A patch of exposed hydrophobic side chains bordered by charged groups and loop backbone poses a double problem for a binder, which must cover the nonpolar surface closely while replacing the water around any polar group it buries. The uracil-DNA glycosylase of Mesomycoplasma presented such a site to an 89-residue helical minibinder. All structures and outcomes described here came from computer prediction, and none was measured in an assay.

Target sequence: MEYKNYQIYPEKQDLFRAIELTSLENLKIVIVGQDPYHQKGQADGLAFSSRAKILPPSLKNIFSEIKKSYPNFSKTDGNLQNWAKQGVLLLNTVLSVRESSPNSHEKIGWQTFSLNLINFILSNKKDIVFLILGQKAKTCLKNVDFSAQKVFFIHILRP

Starting binder: MSKKEKELEKKREEFIEELNEIFAEFLKERAEKYKNDPEGFKKLIKKAKILYDVMMDSIEELYENGELSEEERKKRKKKQKKIFKKLKK

Co-folded model of the target and the binder:
């Protein structure tokens, strides 16, 4: 069993944190990532968000891209929970990972869950902005119908 | 069926059972947190309903794709219904 035999990120209490923090009623943006950060102290249940003192490279790249379009953007810490509370659903297609083993939970069931969650959102909302970050997230969502939404497929550098 | 395919199927079944347990514990912990907060509890119920519906659809899809046995499908759907019913009380 994964949780008995391995260190799994994020912690169990954070596993559904993205859905807990972002209500459907307030939903404005969905940012889709691949799987959680796999080192101790990084993953917090929200895609790309981190409590770590050193920003993970992918998050640094996201902030850099935002600043190109919004020069007044000044956020320096990696905790994105205020984005989530303001209507940004920070969702990975794979919601858990073994310590030091990226993509270790990719093929055991999460992508079915995440696709069904995204399709649920699409059935209940329109005019949502989707930001699909990374090739694995793009591949996971390749057959989803985003016609009623604004969607952006964004290349980000992985570490 | 190859050895790798059988091993992957077993890992999916174990993972779904672990998720059921985590979902049950999540609901129990949050219900206790909000026991004196009616508005927070109502919000929890709405979010729990979404998670429940998505989990049920996912179990059915795995069964329809041959990735979950009928016995496991029935077991897991029954467990999820029981978990969610307790929360609504």
């Amino acid at each position: 069993m994964e949780y008995k035999n391995y260190q799994i990120y994020p912690e169990k209490q954070d596993l559904f944190r993205a859905i807990e923090l972002t209500s459907l009623e307030n939903l404005k943006i969905v940012i889709v990532g691949q799987d959680p950060y796999h080192q101790k102290g990084q993953a917090d249940g929200l895609a790309f968000s981190s409590r770590a003192k050193i920003l993970p490279p992918s998050l640094k790249n996201i902030f850099s891209e935002i600043k190109k379009s919004y020069p007044n953007f000044s956020k320096t810490d990696g905790n994105l929970q205020n984005w989530a509370k303001q209507g940004v659903l920070l969702l990975n297609t794979v919601l858990s990972v073994r310590e030091s083993s990226p993509n270790s939970h990719e093929k055991i069931g999460w992508q079915t869950f995440s696709l069904n969650l995204i399709n649920f959102i699409l059935s209940n909302k329109k005019d949502i902005v989707f930001l699909i970050l990374g090739q694995k997230a793009k591949t996971c969502l390749k057959n989803v119908d985003f016609s009623a939404q604004k969607v952006f497929f964004i290349h980000i550098l992985r570490p | 069926m190859s050895k790798k395919e059988k091993e992957l199927e077993k890992k999916r079944e174990e993972f779904i059972e672990e998720l059921n347990e985590i979902f049950a514990e999540f609901l129990k912990e949050r219900a206790e947190k909000y026991k004196n907060d009616p508005e927070g509890f109502k919000k929890l119920i709405k979010k729990a309903k979404i998670l429940y519906d998505v989990m049920m659809d996912s179990i059915e899809e795995l069964y329809e794709n041959g990735e979950l046995s009928e016995e496991e499908r029935k077991k897991r759907k029954k467990k999820q219904k029981k978990i969610f019913k307790k929360l609504k009380k």

In the starting model, the binder's first helix laid F15, L19, I22 and F26 along a target surface that included Y3, L15, F16, I108 and W110. From the second helix, L51, V54 and M55 covered the target's F16, I19, F113 and L117. At the margins, binder E18 hydrogen-bonded to the target's N-terminal backbone, R30 formed a salt bridge with target E20, and S58 and E61 hydrogen-bonded to target N116. Each variant was made from the working design, the best up to that point, and compared with it.

The first variant carried K47->P, and the prediction was reduced binding. The lysine had rested against target E20 and S23 and hydrogen-bonded to the E20 backbone. Proline touched target I19 and E20 but could not donate that bond, and it may also have strained the second helix. The starting binder remained the working design.

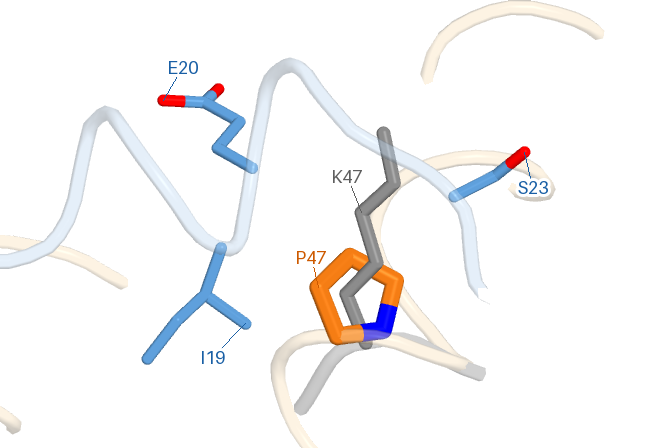
K47->P is shown near target I19, E20 and S23, with the old side chain gray, the new one orange and target residues blue. Throughout, dashed lines are the polar contacts of just the one model drawn; the text goes by what most predictions agree on, which may be fewer bonds.

With R12->W/F23->S/Y34->K/V54->I, the complex was expected to form far less readily. Binder R12 had lain against target I108 and V54 against F113, N116 and L117, while F23 and Y34 only grazed the target. The model could not place this variant reliably, so there were no new contacts to interpret and no single change to blame.

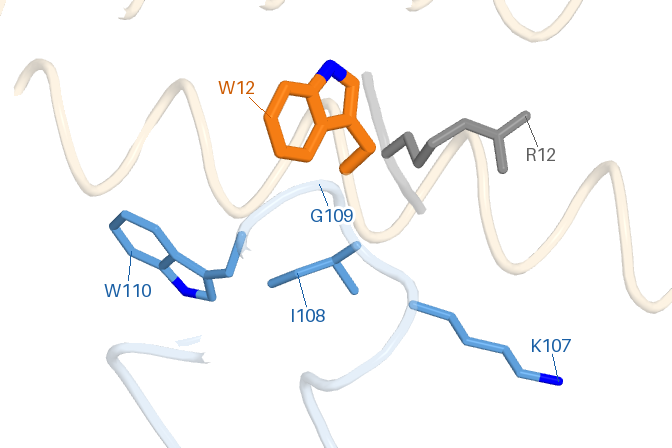
R12->W is shown beside target K107, I108, G109 and W110.

E18->Q/S58->D was probably a much worse binder, according to the model, and it too lacked a dependable placement. Glutamine removed the charge from a binder side chain that had hydrogen-bonded to the backbone of target E2 and Y3. Aspartate put a charge where serine had bonded to target N116, close to the binder's own E61. Either could have been costly, and neither was kept.

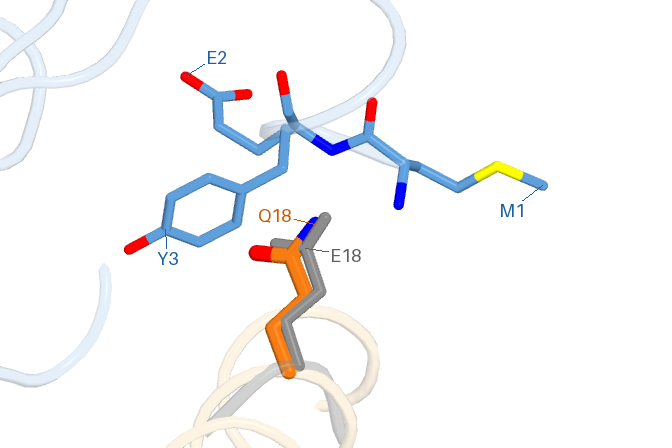
E18->Q is shown beside target M1, E2 and Y3.

For L51->I/E72->V, the prediction was greatly enhanced binding. Isoleucine met the same target residues as leucine, F16 and I19, and position 72 had no lasting target contact in either form. Elsewhere, binder R12 and E18 gained hydrogen bonds to the backbone of target K107 and K4, respectively, and F15 reached target Y3. Isoleucine branches nearer the backbone and may have seated the helices better, although its effect was not separated from that of V72. This variant became the working design.

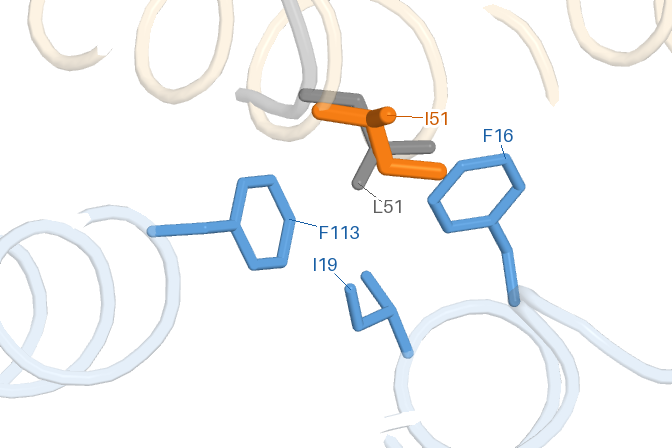
L51->I is shown with target F16, I19 and F113.

When the binder underwent K79->E, the complex was predicted to form more readily. Neither residue at this third-helix position held a contact with the target. Binder I51 gained target F113 while I22 lost target L15, an exchange that did not explain the result. The charge reversal may have acted indirectly, perhaps by easing repulsion in a lysine-rich helix. It was carried forward.

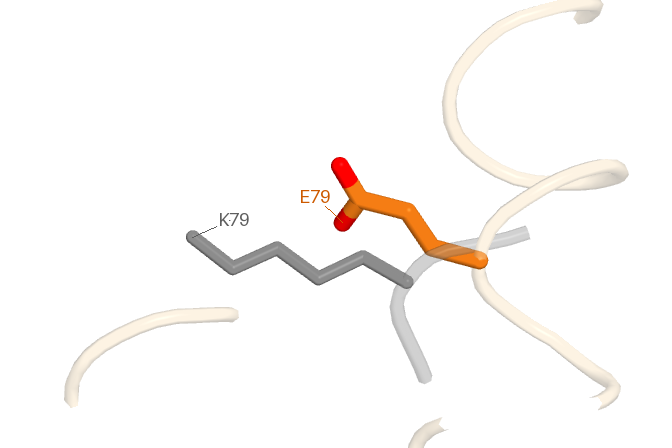
K79->E is shown, with no target residue close enough to be drawn.

I22->V appeared to be a neutral change for predicted binding. Valine, smaller by one methylene group, still met target Y3 and K12. Binder F23 reached target F16 and E25 formed a salt bridge with target K12, while F26 lost target E20. The position evidently tolerated a slightly smaller hydrophobic group, but the working design retained isoleucine.

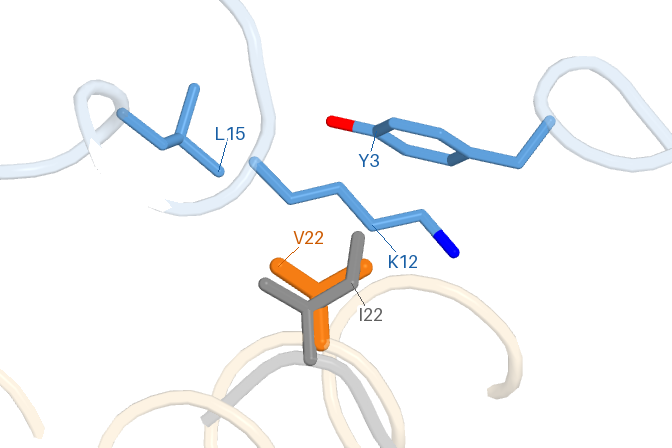
I22->V is shown with target Y3, K12 and L15.

Next came R30->I/L62->T, predicted to reduce binding greatly. Arginine had supplied a salt bridge to target E20 and a hydrogen bond to the Q13 backbone, whereas isoleucine hardly reached E20. Threonine traded leucine's nonpolar contact with target T112 for a hydrogen bond and also touched G109. Binder K33 took up a salt bridge with E20, but L8 and R12 lost target K107. The new polar contacts apparently did not repay the losses, and the variant was set aside.

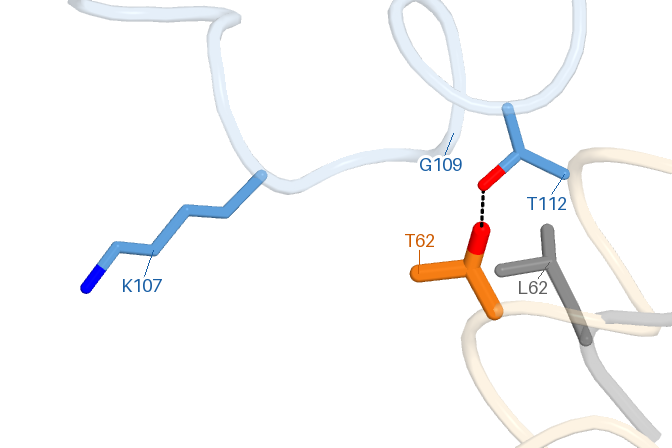
L62->T is shown with target K107, G109 and T112.

After L19->F/I22->L/I51->Q/V54->N, the complex was expected to form much less readily, and no trustworthy arrangement emerged. Binder L19 had met target W110, and I22 had met Y3 and K12. Binder I51 and V54 had together covered target F16, I19, F113 and L117. Burying amides against such nonpolar groups costs hydration with little return, a plausible cause here, though the first-helix changes may have contributed.

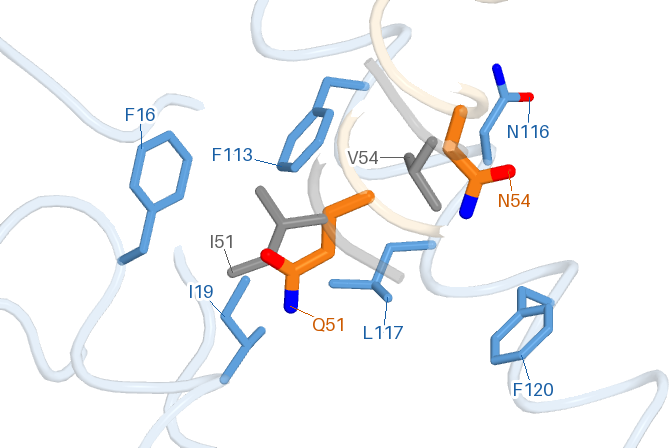
I51->Q/V54->N is shown with target F16, I19, F113, N116, L117 and F120.

I22->V/F84->Y was modelled as a likely worse binder. Valine touched target Y3, K12 and L15, and position 84 stayed out of steady contact. Binder L44 lost target E20 and I51 lost target F113. Since I22->V alone had been about neutral, suspicion fell on the tyrosine, and the pair was dropped.

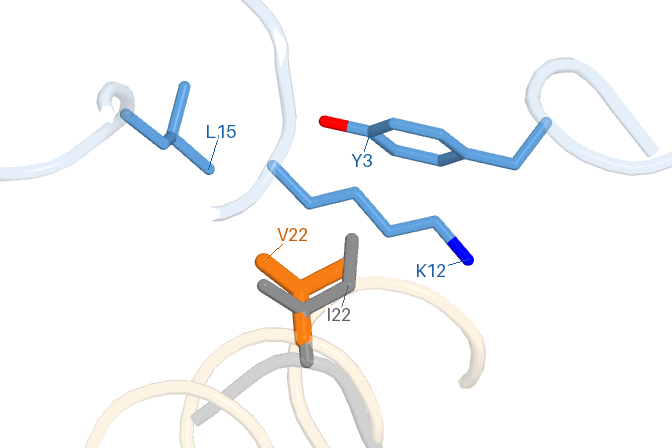
I22->V is shown beside target Y3, K12 and L15.

The prediction for I51->L/K74->E was sharply reduced binding. Leucine kept isoleucine's target partners, F16, I19 and F113, and position 74 had none before or after. Binder E14 lost a hydrogen bond to the backbone of target M1, but the contacts hardly accounted for so large an effect. Both comparisons at position 51 had now favored the design with isoleucine, suggesting that shape mattered, although each included another change. Isoleucine stayed.

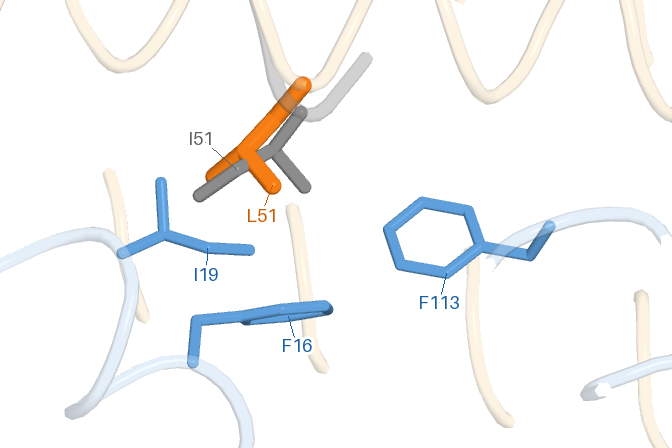
I51->L is shown with target F16, I19 and F113.

If the binder took on E18->A/L44->Y/I51->W/S58->L, the model expected the complex to form far less readily. Alanine could not reproduce the bonds from binder E18 to the target's N-terminal backbone, nor leucine the bond from S58 to target N116. Tyrosine added bulk beside target E20, and tryptophan may have overfilled the space against target F16, I19 and F113. With no reliable structure for the complex, these explanations remained conjecture.

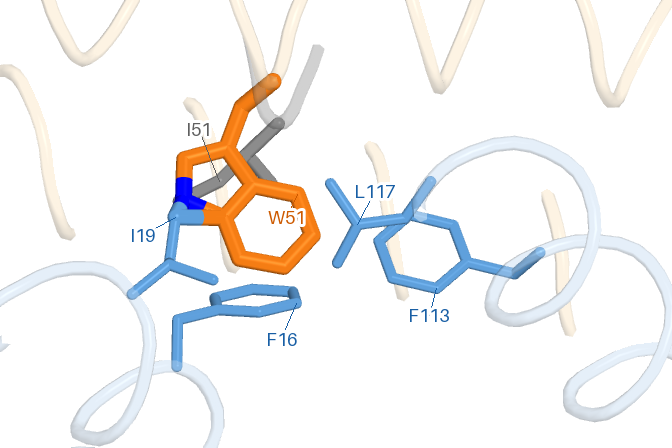
I51->W is shown with target F16, I19, F113 and L117.

V54->F/L62->T was probably a far poorer binder in the calculations. Phenylalanine kept valine's contacts with target F113 and N116 but lost L117, and the binder shifted on the target, as might happen if the ring were too large. Threonine again bonded to target T112, and binder L8 and R12 again lost target K107. The recurrence cast doubt on T62 as well, and both changes were discarded.

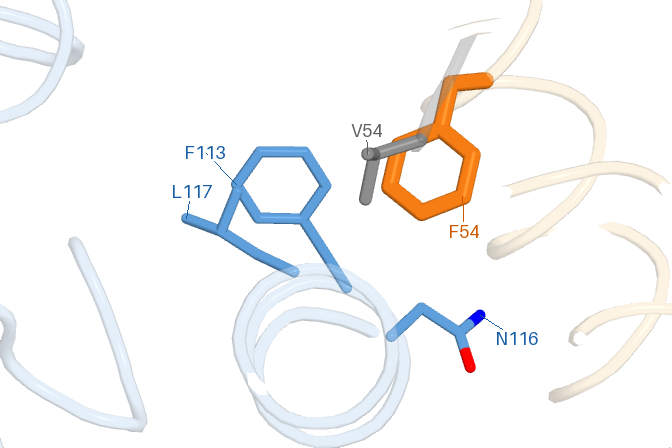
V54->F is shown with target F113, N116 and L117.

F84->Y was then examined alone and was predicted to reduce binding. Although neither ring stayed in touch with the target, binder F15 lost target Y3, and E14 and E18 lost hydrogen bonds to the backbone of target M1 and K4. The added hydroxyl may have disturbed the binder's own packing. This result supported the earlier suspicion of tyrosine, and phenylalanine was retained.

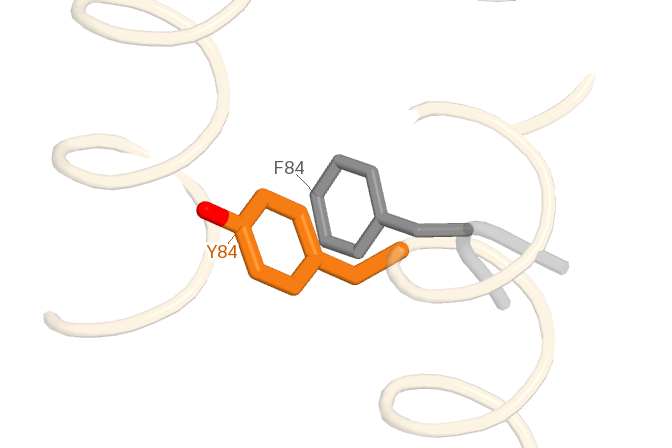
F84->Y is shown, with no target residue near enough to be drawn.

With K4->E/E9->M/I22->V/Q80->L, the complex was predicted to form more readily. Of these positions only 22 held contacts with the target, where valine added L15 to Y3 and K12. Binder F23 and F26 reached target F16 and E25 paired with target K12, although I51 lost target F113. Because valine alone had been about neutral, the gain presumably involved the remote changes, singly or in combination. All four entered the working design.

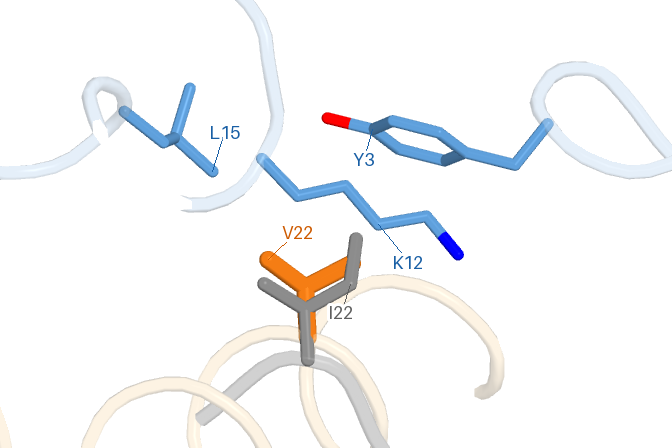
I22->V is shown against target Y3, K12 and L15.

L8->Q/V22->A/F23->Y/L62->M was a probable worse binder by prediction. Glutamine hydrogen-bonded to the backbone of target K107, while binder R12 lost its bond there. Tyrosine kept target F16, and methionine touched target G109 as well as T112. Alanine kept only target K12, giving up Y3 and L15, and binder F15 also lost target E2 and Y3. Alanine may have been too small for this hydrophobic position, though it was not tested alone. The variant was not adopted.

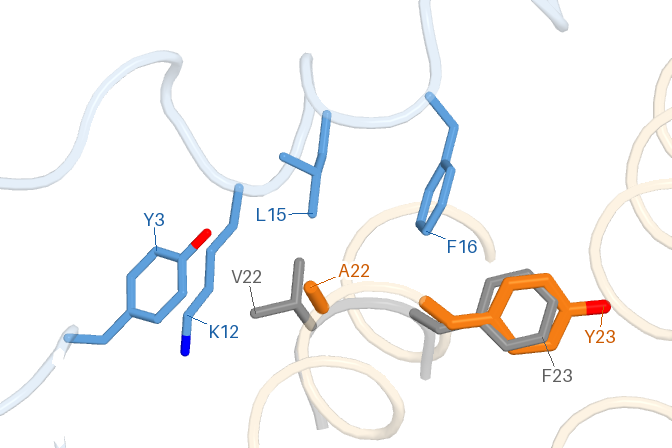
V22->A/F23->Y is shown with target Y3, K12, L15 and F16.

For L8->R/F15->V/R30->E/L62->Y, the prediction was much weaker binding, and the binder's position was uncertain. Valine could hardly span the surface that the F15 ring had covered, from target E2 and Y3 to H105, I108 and W110. Arginine brought a like charge toward target K107, glutamate did the same toward target E20, and tyrosine added bulk beside target T112. Any of these could have contributed.

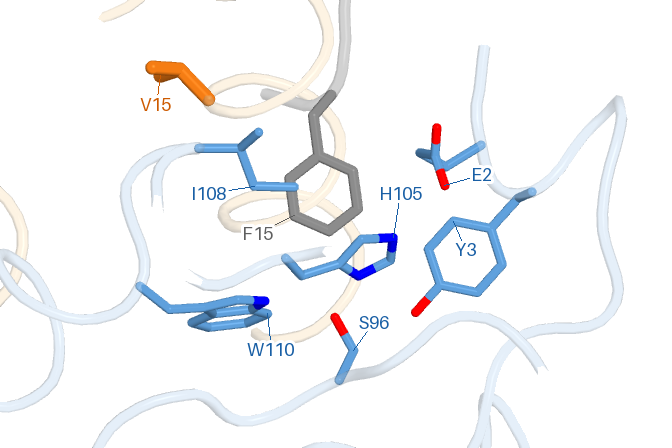
F15->V is shown with target E2, Y3, S96, H105, I108 and W110, the variant being laid onto the earlier design's pose.

With E18->K/V22->I/V54->I/E61->R, the complex was expected to form less readily. Lysine lost glutamate's bonds to the backbone of target E2, Y3 and K4 and placed a positive charge near target K12. Arginine stayed against target T112 but lost the bond to N116. Both isoleucines preserved the valines' contacts, and I54 added target F120, so the charge reversals seemed the likelier cause. The working design was unchanged.

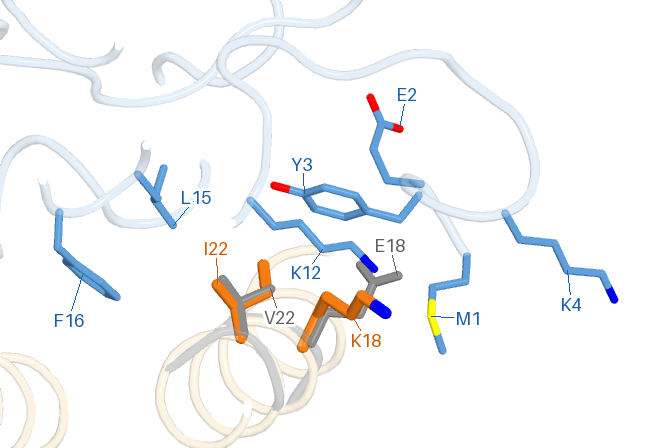
E18->K/V22->I is shown with target M1, E2, Y3, K4, K12, L15 and F16.

The best design overall therefore carried K4->E/E9->M/I22->V/L51->I/E72->V/K79->E/Q80->L. It was predicted to bind far better than the starting binder, with a confidently modelled interface.

Final binder: MSKEEKELMKKREEFIEELNEVFAEFLKERAEKYKNDPEGFKKLIKKAKIIYDVMMDSIEELYENGELSEEVRKKRKKELKKIFKKLKK

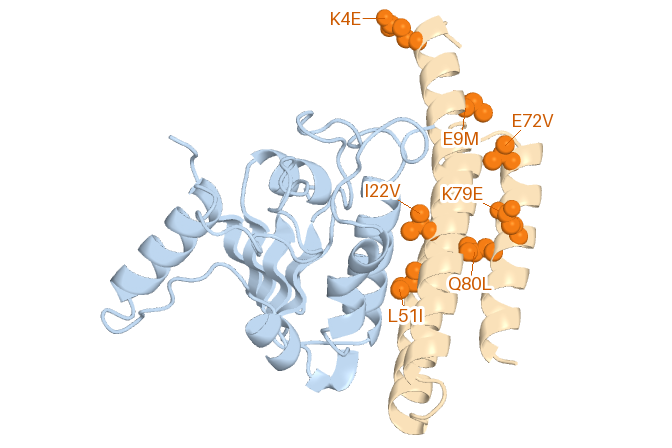
The whole final complex is shown with the target pale blue, the binder pale orange and the side chains that differ from the start as orange spheres.

The predictions favored a binder with a closely fitted hydrophobic center: aromatic F15 against target Y3, I108 and W110, L19 against W110, valine or isoleucine at 22 against Y3 and L15, and F23 and F26 against F16. On the second helix they favored compact, branched side chains, with I51 on target F16 and I19 and V54 on F113 and L117, and nonpolar L62 beside T112. At the rim they favored acidic E18 for the target's N-terminal backbone, basic R30 for E20, K47 for the backbone near E20 and T22, and hydrogen-bonding S58 and E61 for N116.

Variants with amides or large rings at binder positions 51 and 54, threonine at 62, or charge reversals at the rim fared poorly in the predictions, though that evidence came from combined changes. Proline at 47 and tyrosine at 84 were each disfavored alone. Positions away from the target also mattered, with the predictions favoring glutamate at 79 and phenylalanine at 84.